Client: The target is a SnoaL-like domain-containing protein from Actinomycetes.

Target sequence: MSEEIDLPAVLSELLFGDESTEPLETTLDRLITPTFVQRINGAVYDRVAYIPHVREMRQLVVGGGELTVLEQFSAGSTIAGRYLFRMVPAQGPGMTFESHLFARVEAGRIDRLVEVARQTEDGDFLSAS

Starting nanobody, numbered sequentially: DVQLVESGGGLVQPGGSLRLSCAASGDISGIYGMGWYRQAPGKQRELVATIILGVITNYADSVKGRFTISRDNAKNTVYLQMNSLRPEDTAVYYCNAGKTVSKELTYDYWGQGTLVTVSS

Predicted starting complex, target first:
């Protein structure tokens, strides 16, 4: 069970990784399949589109980030969970997102993510005083 | 440097619709979120809607269910579809973008605004 994938660790590596230590494409080769698809809030990202999407997400955590597991369970090749992502940009207050997701795992890599995410603290993130 | 140009404002009757656009140009890499604010005469500027990473949206309570924010596939234009407009929606609408330049620098960019008037 734990030998297959540690989803919180994978998600942390995706979001909080640094391309200066490992190119993102190399990181993705280890963590997701060639047929990977993410569906989030109605948007769909295949592997090609996912690369720039991860780069966008990483911009939100240049000041720091934290993942908290609220709930998680597994059944077969599926891991389902609720997570808090605290993301701190270079300046200003942090942003917190709650994500509810289902991950399908194939051969130790994520093949599919289906998720809904919402910001849990309203923001002054675009209107820093 | 980033420039934001709004368009789509105008005069509309109550119950009508308008679609605002905001085009970002220049060095748009590092923009993580965009949004719309509005300012009515004599009032402070208020948040209307935001979109973060193209997928996470937030709305002021006064516009939920009537307004929809979205971003185009090229990631340089955001839209605000405004339906069921009310006289209270009359304001200058400003586009805003947040951009991270380095580990230590984040900038807010603002457009010049587009006027929306809802009047019979």
């Amino acid at each position: 069970m734990s030998e297959e994938i540690d989803l919180p660790a994978v998600l942390s590596e995706l979001l909080f990784g640094d391309e200066s230590t490992e190119p993102l494409e190399t990181t993705l080769d280890r963590l997701i399949t060639p047929t990977f698809v993410q569906r989030i809030n109605g948007a769909v990202y295949d592997r090609v589109a996912y690369i720039p999407h991860v780069r966008e997400m990483r911009q939100l955590v240049v000041g720091g980030g934290e993942l908290t597991v609220l709930e998680q369970f597994s059944a077969g090749s599926t891991i389902a969970g609720r997570y808090l992502f605290r993301m701190v940009p270079a300046q200003g207050p942090g942003m917190t997102f709650e994500s509810h997701l289902f991950a399908r795992v194939e051969a130790g890599r994520i093949d599919r993510l289906v998720e809904v995410a919402r910001q849990t603290e309203d923001g002054d993130f675009l209107s820093a005083s | 440097d980033v420039q934001l140009v709004e368009s789509g404002g105008g005069l509309v009757q109550p119950g009508g619709s308008l679609r605002l656009s905001c085009a970002a140009s220049g060095d748009i890499s590092g923009i993580y979120g965009m949004g719309w604010y509005r300012q009515a005469p004599g009032k402070q500027r208020e948040l209307v809607a935001t979109i973060i990473l193209g997928v996470i949206t937030n709305y002021a309570d006064s516009v939920k269910g009537r307004f929809t924010i979205s971003r185009d596939n090229a990631k340089n234009t955001v839209y605000l579809q405004m339906n069921s407009l009310r006289p209270e929606d009359t304001a200058v609408y400003y586009c805003n973008a947040g951009k991270t330049v380095s580990k230590e620098l984040t900038y807010d960019y603002w457009g010049q605004g587009t006027l929306v008037t809802v009047s019979s």

Consultant: All the structures and outcomes here are model predictions, and none has been checked by experiment.

Client: What does the first round, p.Ile56Tyr/p.Asn58His/p.Gly98Met, do?

Consultant: It scores below the starting design. The binder's Ile56, in CDR2, rests against target Phe97, Ala117 and Arg118, while binder Asn58 and Gly98 make no lasting contact. Tyrosine may be too bulky there, but the variant has no reliable pose to confirm that.

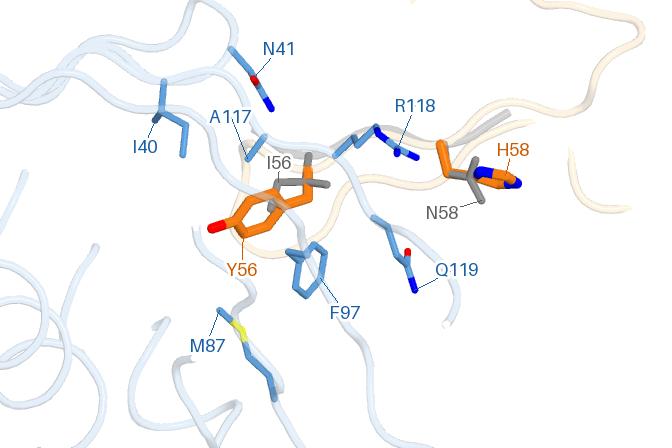
Replacements p.Ile56Tyr/p.Asn58His near target Phe97, Arg118 and Gln119, with old side chains gray, new ones orange and target residues blue. These views use one predicted model apiece and draw its polar contacts as dashes; a bond that most other predictions lack is treated as absent in the text.

Client: And p.Asn96Tyr alone?

Consultant: This also comes in below the start. Binder Asn96, at the base of CDR3, has no steady target contact, and the tyrosine variant cannot be placed confidently. The contacts leave the drop unexplained.

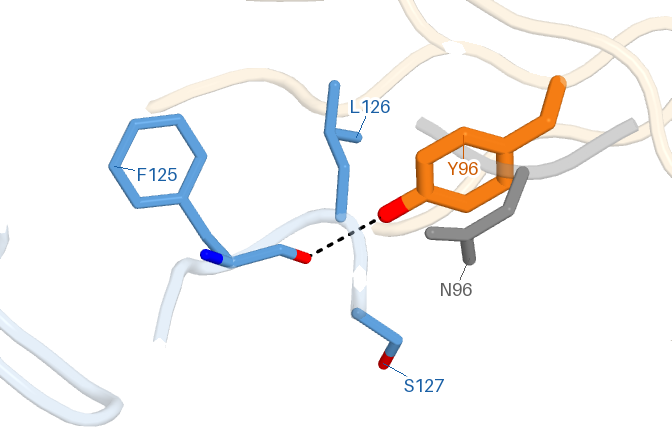
Replacement p.Asn96Tyr near target Phe125, Leu126 and Ser127.

Client: How about p.Met34Phe/p.Thr50Met/p.Val55Asn?

Consultant: It scores far below the start. Binder Val55 nestles against target Ile40 and Tyr45, and its backbone hydrogen-bonds to target Asn41. Binder Thr50 meets target Leu126, while binder Met34 has no regular partner. Polar asparagine may suit Val55's greasy patch poorly, though without a dependable pose, any of these replacements could be responsible.

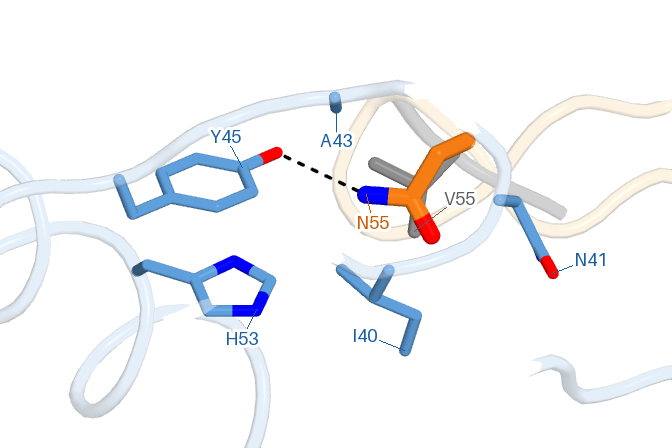
Replacement p.Val55Asn beside target Ile40, Asn41 and Tyr45.

Client: What happens with p.Gly98Trp/p.Thr100Phe in CDR3?

Consultant: The pair lands below the start. Binder Gly98 has no stable contact, and binder Thr100 only grazes target Gln59 and Ala90. Large rings might crowd the loop, but the resulting pose is too uncertain to tell.

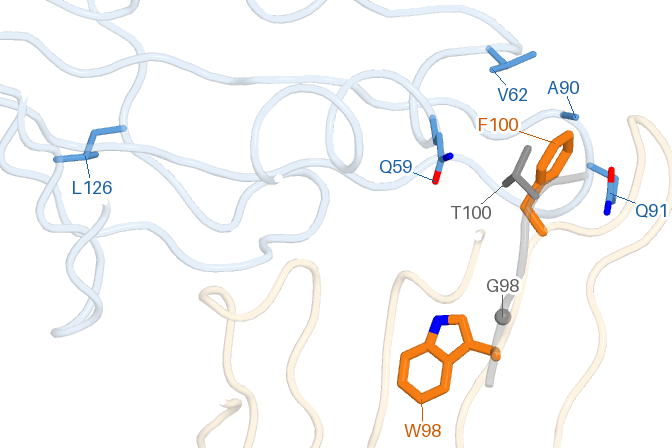
Replacements p.Gly98Trp/p.Thr100Phe near target Gln59, Val62 and Ala90.

Client: And p.Ile31Phe/p.Ile52Val/p.Thr106Ile?

Consultant: That scores below the start too, so the original remains the best design so far. Binder Ile31 brushes target Glu56, binder Ile52 leans on target Phe97, and binder Thr106 lies against target Gln91. Valine shortens a hydrophobic side chain and isoleucine removes threonine's hydroxyl. Either could matter, but no trustworthy pose emerges.

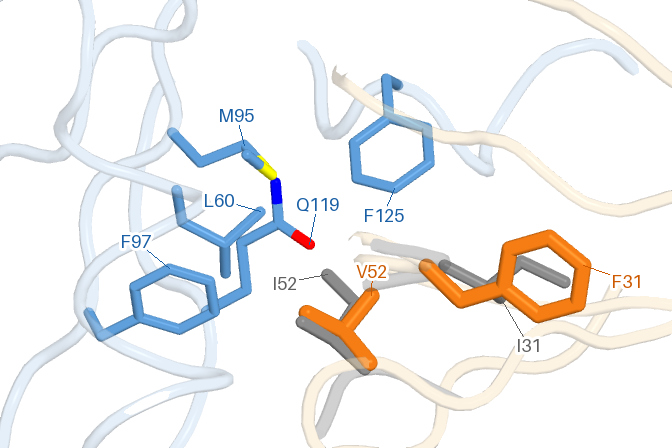
Replacements p.Ile31Phe/p.Ile52Val near target Leu60, Met95 and Phe97.

Client: What about p.Leu53Gly/p.Leu105Met?

Consultant: This scores far above the start, and both replacements carry forward. Binder Leu53 presses on Glu56, Met57 and Leu60 of a target helix, whereas glycine only skims that helix. Elsewhere, binder Tyr32 gains packing on target Gln59, binder Ile52 reaches target Leu60, and binder Asn58 hydrogen-bonds to target Gln119. Binder residue 105 grazes target Ala90 before and after. Removing the side chain at 53 plausibly lets its neighbours settle closer, although the replacements are not tested separately.

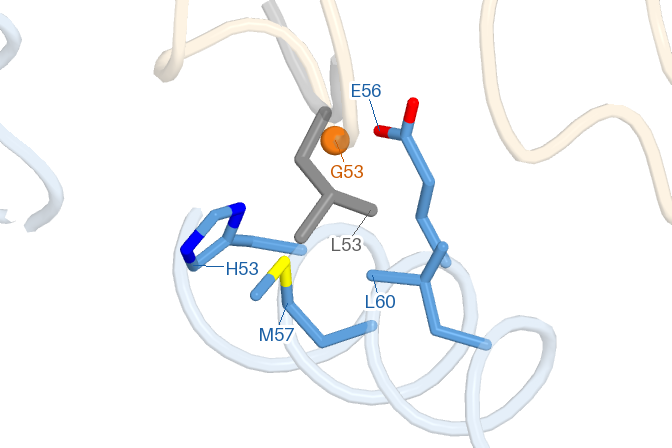
Replacement p.Leu53Gly facing target His53, Glu56, Met57 and Leu60.

Client: Building on that, what does p.Gly30Leu/p.Glu104Asp give?

Consultant: It falls far below the best design so far. Beforehand, binder Gly30 in CDR1 just brushes target Gln59, and binder Glu104 just brushes target Ala90 and Gln91. The variant has no reliable pose, and such light contacts don't explain the loss.

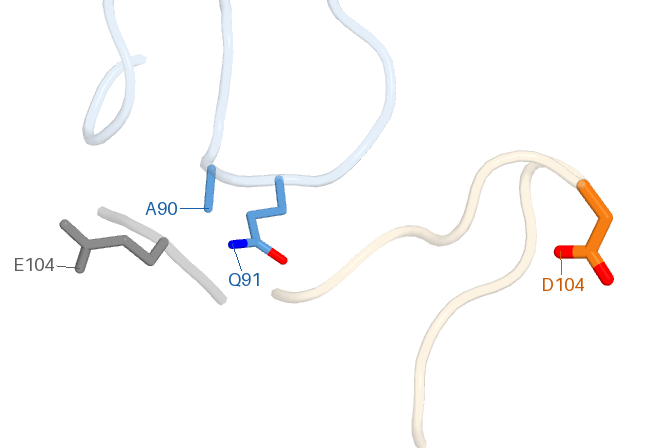
Replacement p.Glu104Asp near target Ala90 and Gln91, with the variant laid onto the earlier design's pose.

Client: And p.Gly30Leu/p.Gly98Leu/p.Glu104Asp?

Consultant: That combination scores above the best design so far and takes its place. Binder Leu30 packs against target Gln59, while binder Asp104 stays peripheral. Binder Thr106 gains hydrogen bonds with target Gln91, and binder Thr100 shifts its hydrogen bond from the backbone of target Gln59 to the side chain. Binder Thr100 and Lys103 give up packing on target Val62.

Only binder Leu98 distinguishes this from the previous round, so it makes the difference in this setting. It has no steady target contact, which suggests an indirect effect, perhaps on the shape of CDR3.

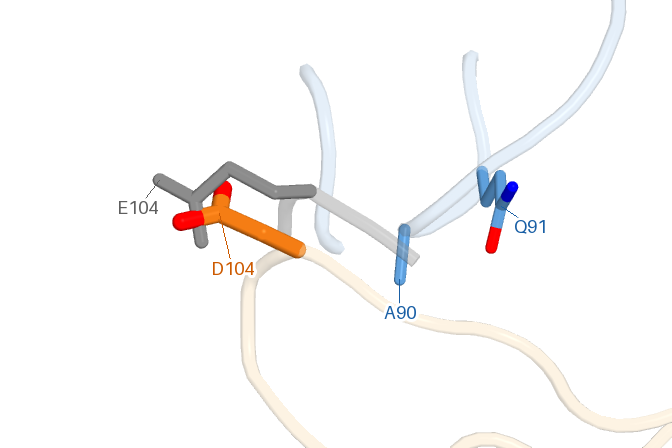
Replacement p.Glu104Asp beside target Ala90 and Gln91.

Client: How does p.Ile52Lys fare?

Consultant: Far below the best design so far. Binder Ile52 sits against target Leu60 and Phe97; lysine keeps Leu60 but trades Phe97 for Met95. Binder Ile56 also loses target Ala117 and Arg118, and binder Asn58 loses its hydrogen bond to target Gln119. A charge probably fits badly in this hydrophobic patch and unsettles the rest of CDR2.

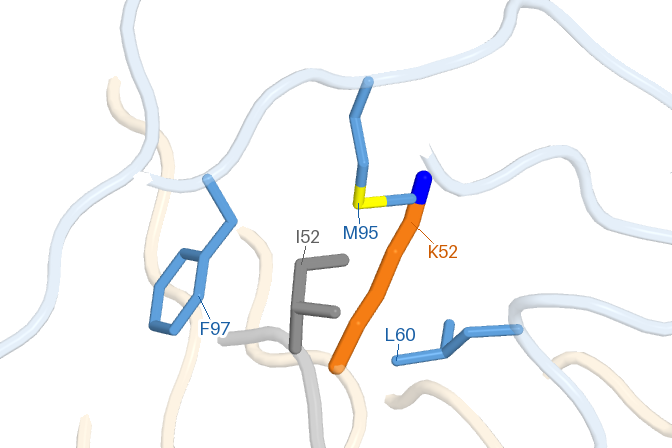
Replacement p.Ile52Lys among target Leu60, Met95 and Phe97.

Client: What comes of p.Gly53Glu/p.Thr100Trp/p.Thr106Ser?

Consultant: The score is far below the best design so far, with no dependable pose. Glutamate at binder position 53 would bring bulk and negative charge near target Glu56. Tryptophan removes the hydroxyl of binder Thr100, which hydrogen-bonds to target Gln59. Serine keeps the hydroxyl of binder Thr106 but offers target Gln91 less to pack against. Their effects cannot be separated.

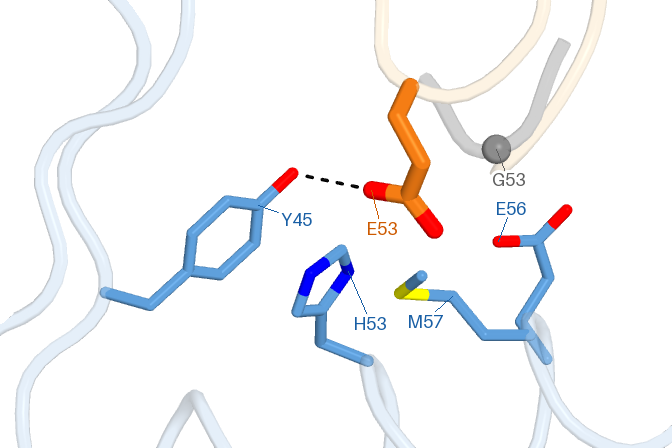
Replacement p.Gly53Glu near target Tyr45, His53, Glu56 and Met57.

Client: And p.Leu30Glu/p.Tyr32Arg/p.Ile56Met?

Consultant: This too scores far below the best design so far. Binder Leu30 lies on target Gln59, binder Tyr32 spans target Gln59, Leu60 and Pro89, and binder Ile56 covers target Phe97 and Ala117 through Gln119. Charged or more flexible side chains may pack less well there, but the new pose is uncertain.

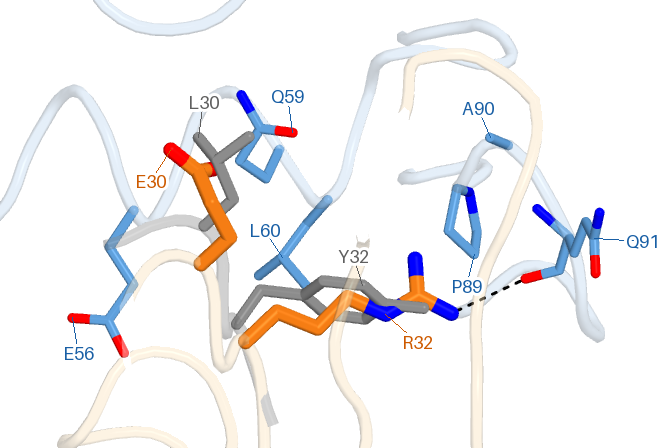
Replacements p.Leu30Glu/p.Tyr32Arg near target Gln59, Leu60 and Pro89.

Client: What does p.Gly33Ala do?

Consultant: It scores above the best design so far and is kept. Neither glycine nor alanine at this binder position holds a target contact, so the contacts offer no explanation. Alanine restricts the backbone more and may steady CDR1 beside binder Tyr32.

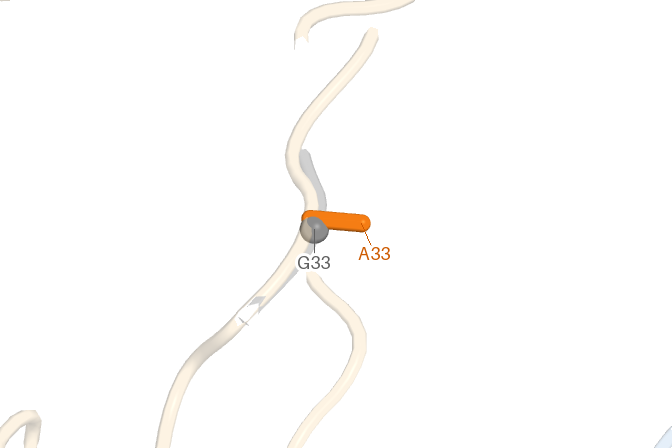
Replacement p.Gly33Ala, with no target residue close enough to be drawn.

Client: What about p.Gly53Leu/p.Thr106Val?

Consultant: The pair drops far below the best design so far. Binder Leu53 regains target Glu56, Met57 and Leu60, but binder Ile52 loses Leu60. Binder Tyr32 also loses target Pro89, and binder Thr100 its hydrogen bond to target Gln59. Binder Val106 keeps its packing and backbone hydrogen bond with target Gln91, but has no hydroxyl for that residue's backbone. Both crowding at 53 and the missing hydroxyl may contribute.

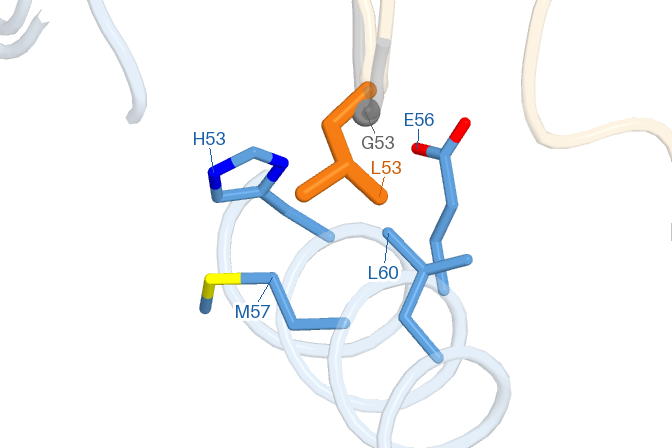
Replacement p.Gly53Leu against target Glu56, Met57 and Leu60.

Client: And p.Leu30Phe/p.Gly53Asn?

Consultant: It scores far below the best design so far. Binder Phe30 packs on target Gln59 as leucine does. Binder Asn53 adds hydrogen bonds to target His53 and Glu56 and packs against Glu56 and Met57. However, binder Thr100 now merely packs on target Gln59, and binder Thr106 loses its backbone hydrogen bond to target Gln91. The local gains may come at the expense of CDR3's fit, though either replacement could be the cause.

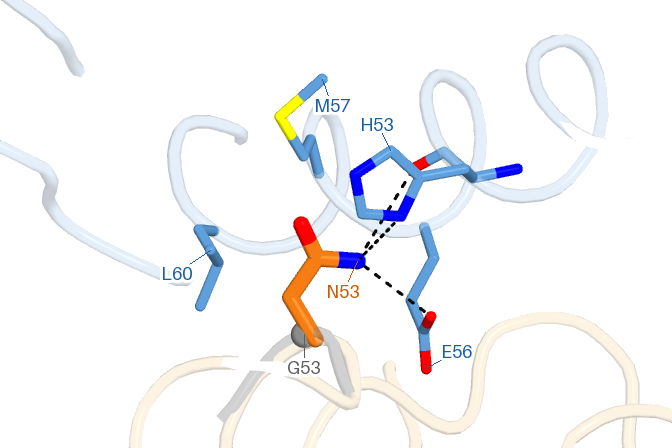
Replacement p.Gly53Asn beside target His53, Glu56 and Met57.

Client: How does p.Leu30Phe/p.Gly54Asn compare?

Consultant: It ends up far below the best design so far and cannot be placed reliably. Binder Gly54 lightly touches target Tyr45 and Glu56, and may leave little room for a side chain. Phenylalanine at binder position 30, facing target Gln59, is shared with the previous round and is equally suspect.

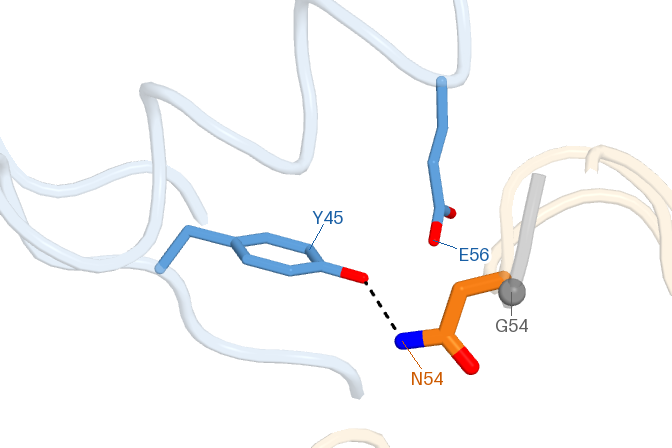
Replacement p.Gly54Asn near target Tyr45 and Glu56.

Client: What happens with p.Ile56Leu?

Consultant: On its own, it scores far below the best design so far. Binder Ile56 contacts target Phe97 and Arg118, while leucine contacts Met57, Phe97 and Ala117. Binder Ile52 loses target Phe97, and binder Thr100 loses its hydrogen bond to target Gln59. The backbone hydrogen bond to target Gln91 passes from binder Thr106 to Asp104. Since leucine and isoleucine are isomers, the site appears sensitive to shape as well as hydrophobicity.

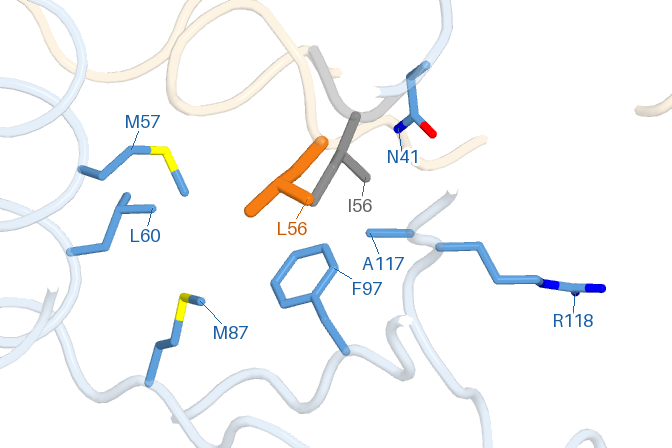
Replacement p.Ile56Leu among target Met57, Phe97, Ala117 and Arg118.

Client: And p.Leu30His/p.Thr106Phe?

Consultant: Far below the best design so far is where that scores. Histidine puts a polar ring where binder Leu30 meets target Gln59, and phenylalanine removes the hydroxyl that binder Thr106 offers the backbone of target Gln91. Either could hurt, but there is no convincing pose to inspect.

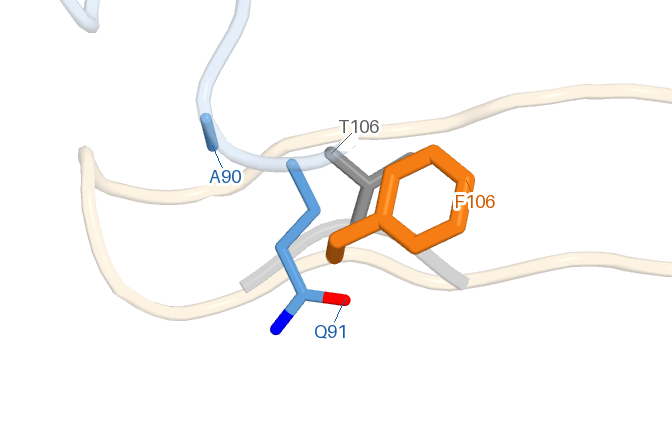
Replacement p.Thr106Phe near target Ala90 and Gln91.

Client: What does p.Asn58Gln/p.Asp104Trp/p.Met105Ser give?

Consultant: It scores far below the best design so far. Binder Gln58 retains the hydrogen bond to target Gln119, and binder residues 104 and 105 still only skim target Ala90 and Gln91. The backbone of binder Gly54 gains a hydrogen bond to target Glu56. However, binder Ile52 loses target Phe97, binder Ile56 loses target Arg118, and binder Thr106 loses its hydrogen bond to the backbone of target Gln91. The cost seems to arise at neighbouring positions, with no single replacement identifiable as the cause.

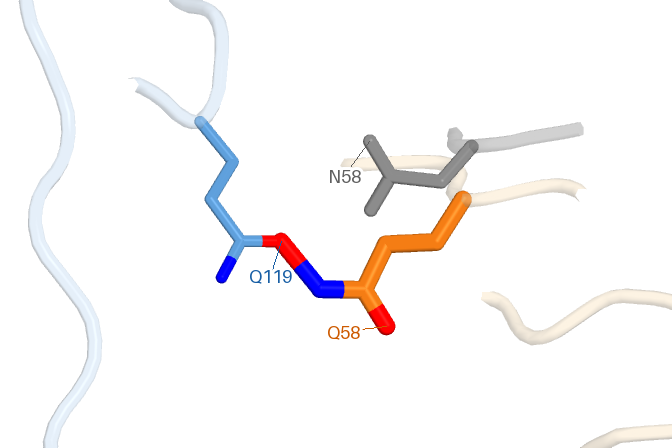
Replacement p.Asn58Gln beside target Gln119.

Client: Which design is best overall?

Consultant: The one carrying p.Gly30Leu/p.Gly33Ala/p.Leu53Gly/p.Gly98Leu/p.Glu104Asp/p.Leu105Met. It scores far above the start, and its interface is predicted with confidence.

Final sequence: DVQLVESGGGLVQPGGSLRLSCAASGDISLIYAMGWYRQAPGKQRELVATIIGGVITNYADSVKGRFTISRDNAKNTVYLQMNSLRPEDTAVYYCNALKTVSKDMTYDYWGQGTLVTVSS

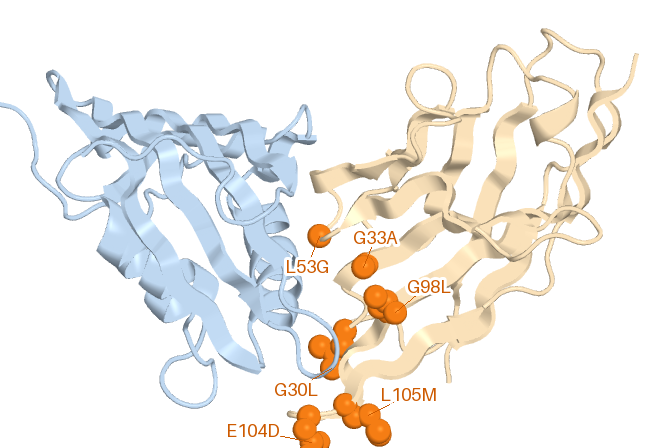
The whole final complex, with the target pale blue, the binder pale orange and side chains that differ from the start as orange spheres.

Client: So what does this target want from a binder?

Consultant: The predictions favor branched hydrophobic side chains in CDR2: binder Ile52 on target Leu60 and Phe97, Ile56 on target Phe97 and Arg118, and Val55 on target Ile40, Tyr45 and His53, with its backbone bonded to target Asn41. In CDR1, they favor binder Leu30 on target Gln59 and the aromatic Tyr32 across target Gln59, Leu60 and Pro89.

Around that packing, small polar side chains supply hydrogen bonds: binder Asn58 to target Gln119, Thr100 to target Gln59, and Thr106 to target Gln91. The binder's framework Arg71 forms a salt bridge with target Glu56. Binder Ala33 and, in its tested setting, Leu98 help without steady target contact.

The clearest things to avoid in the binder are lysine at 52, leucine at 56 and tyrosine at 96. The predictions also lean toward keeping glycine at 53 and threonine at 100 and 106, although that evidence comes from combined replacements.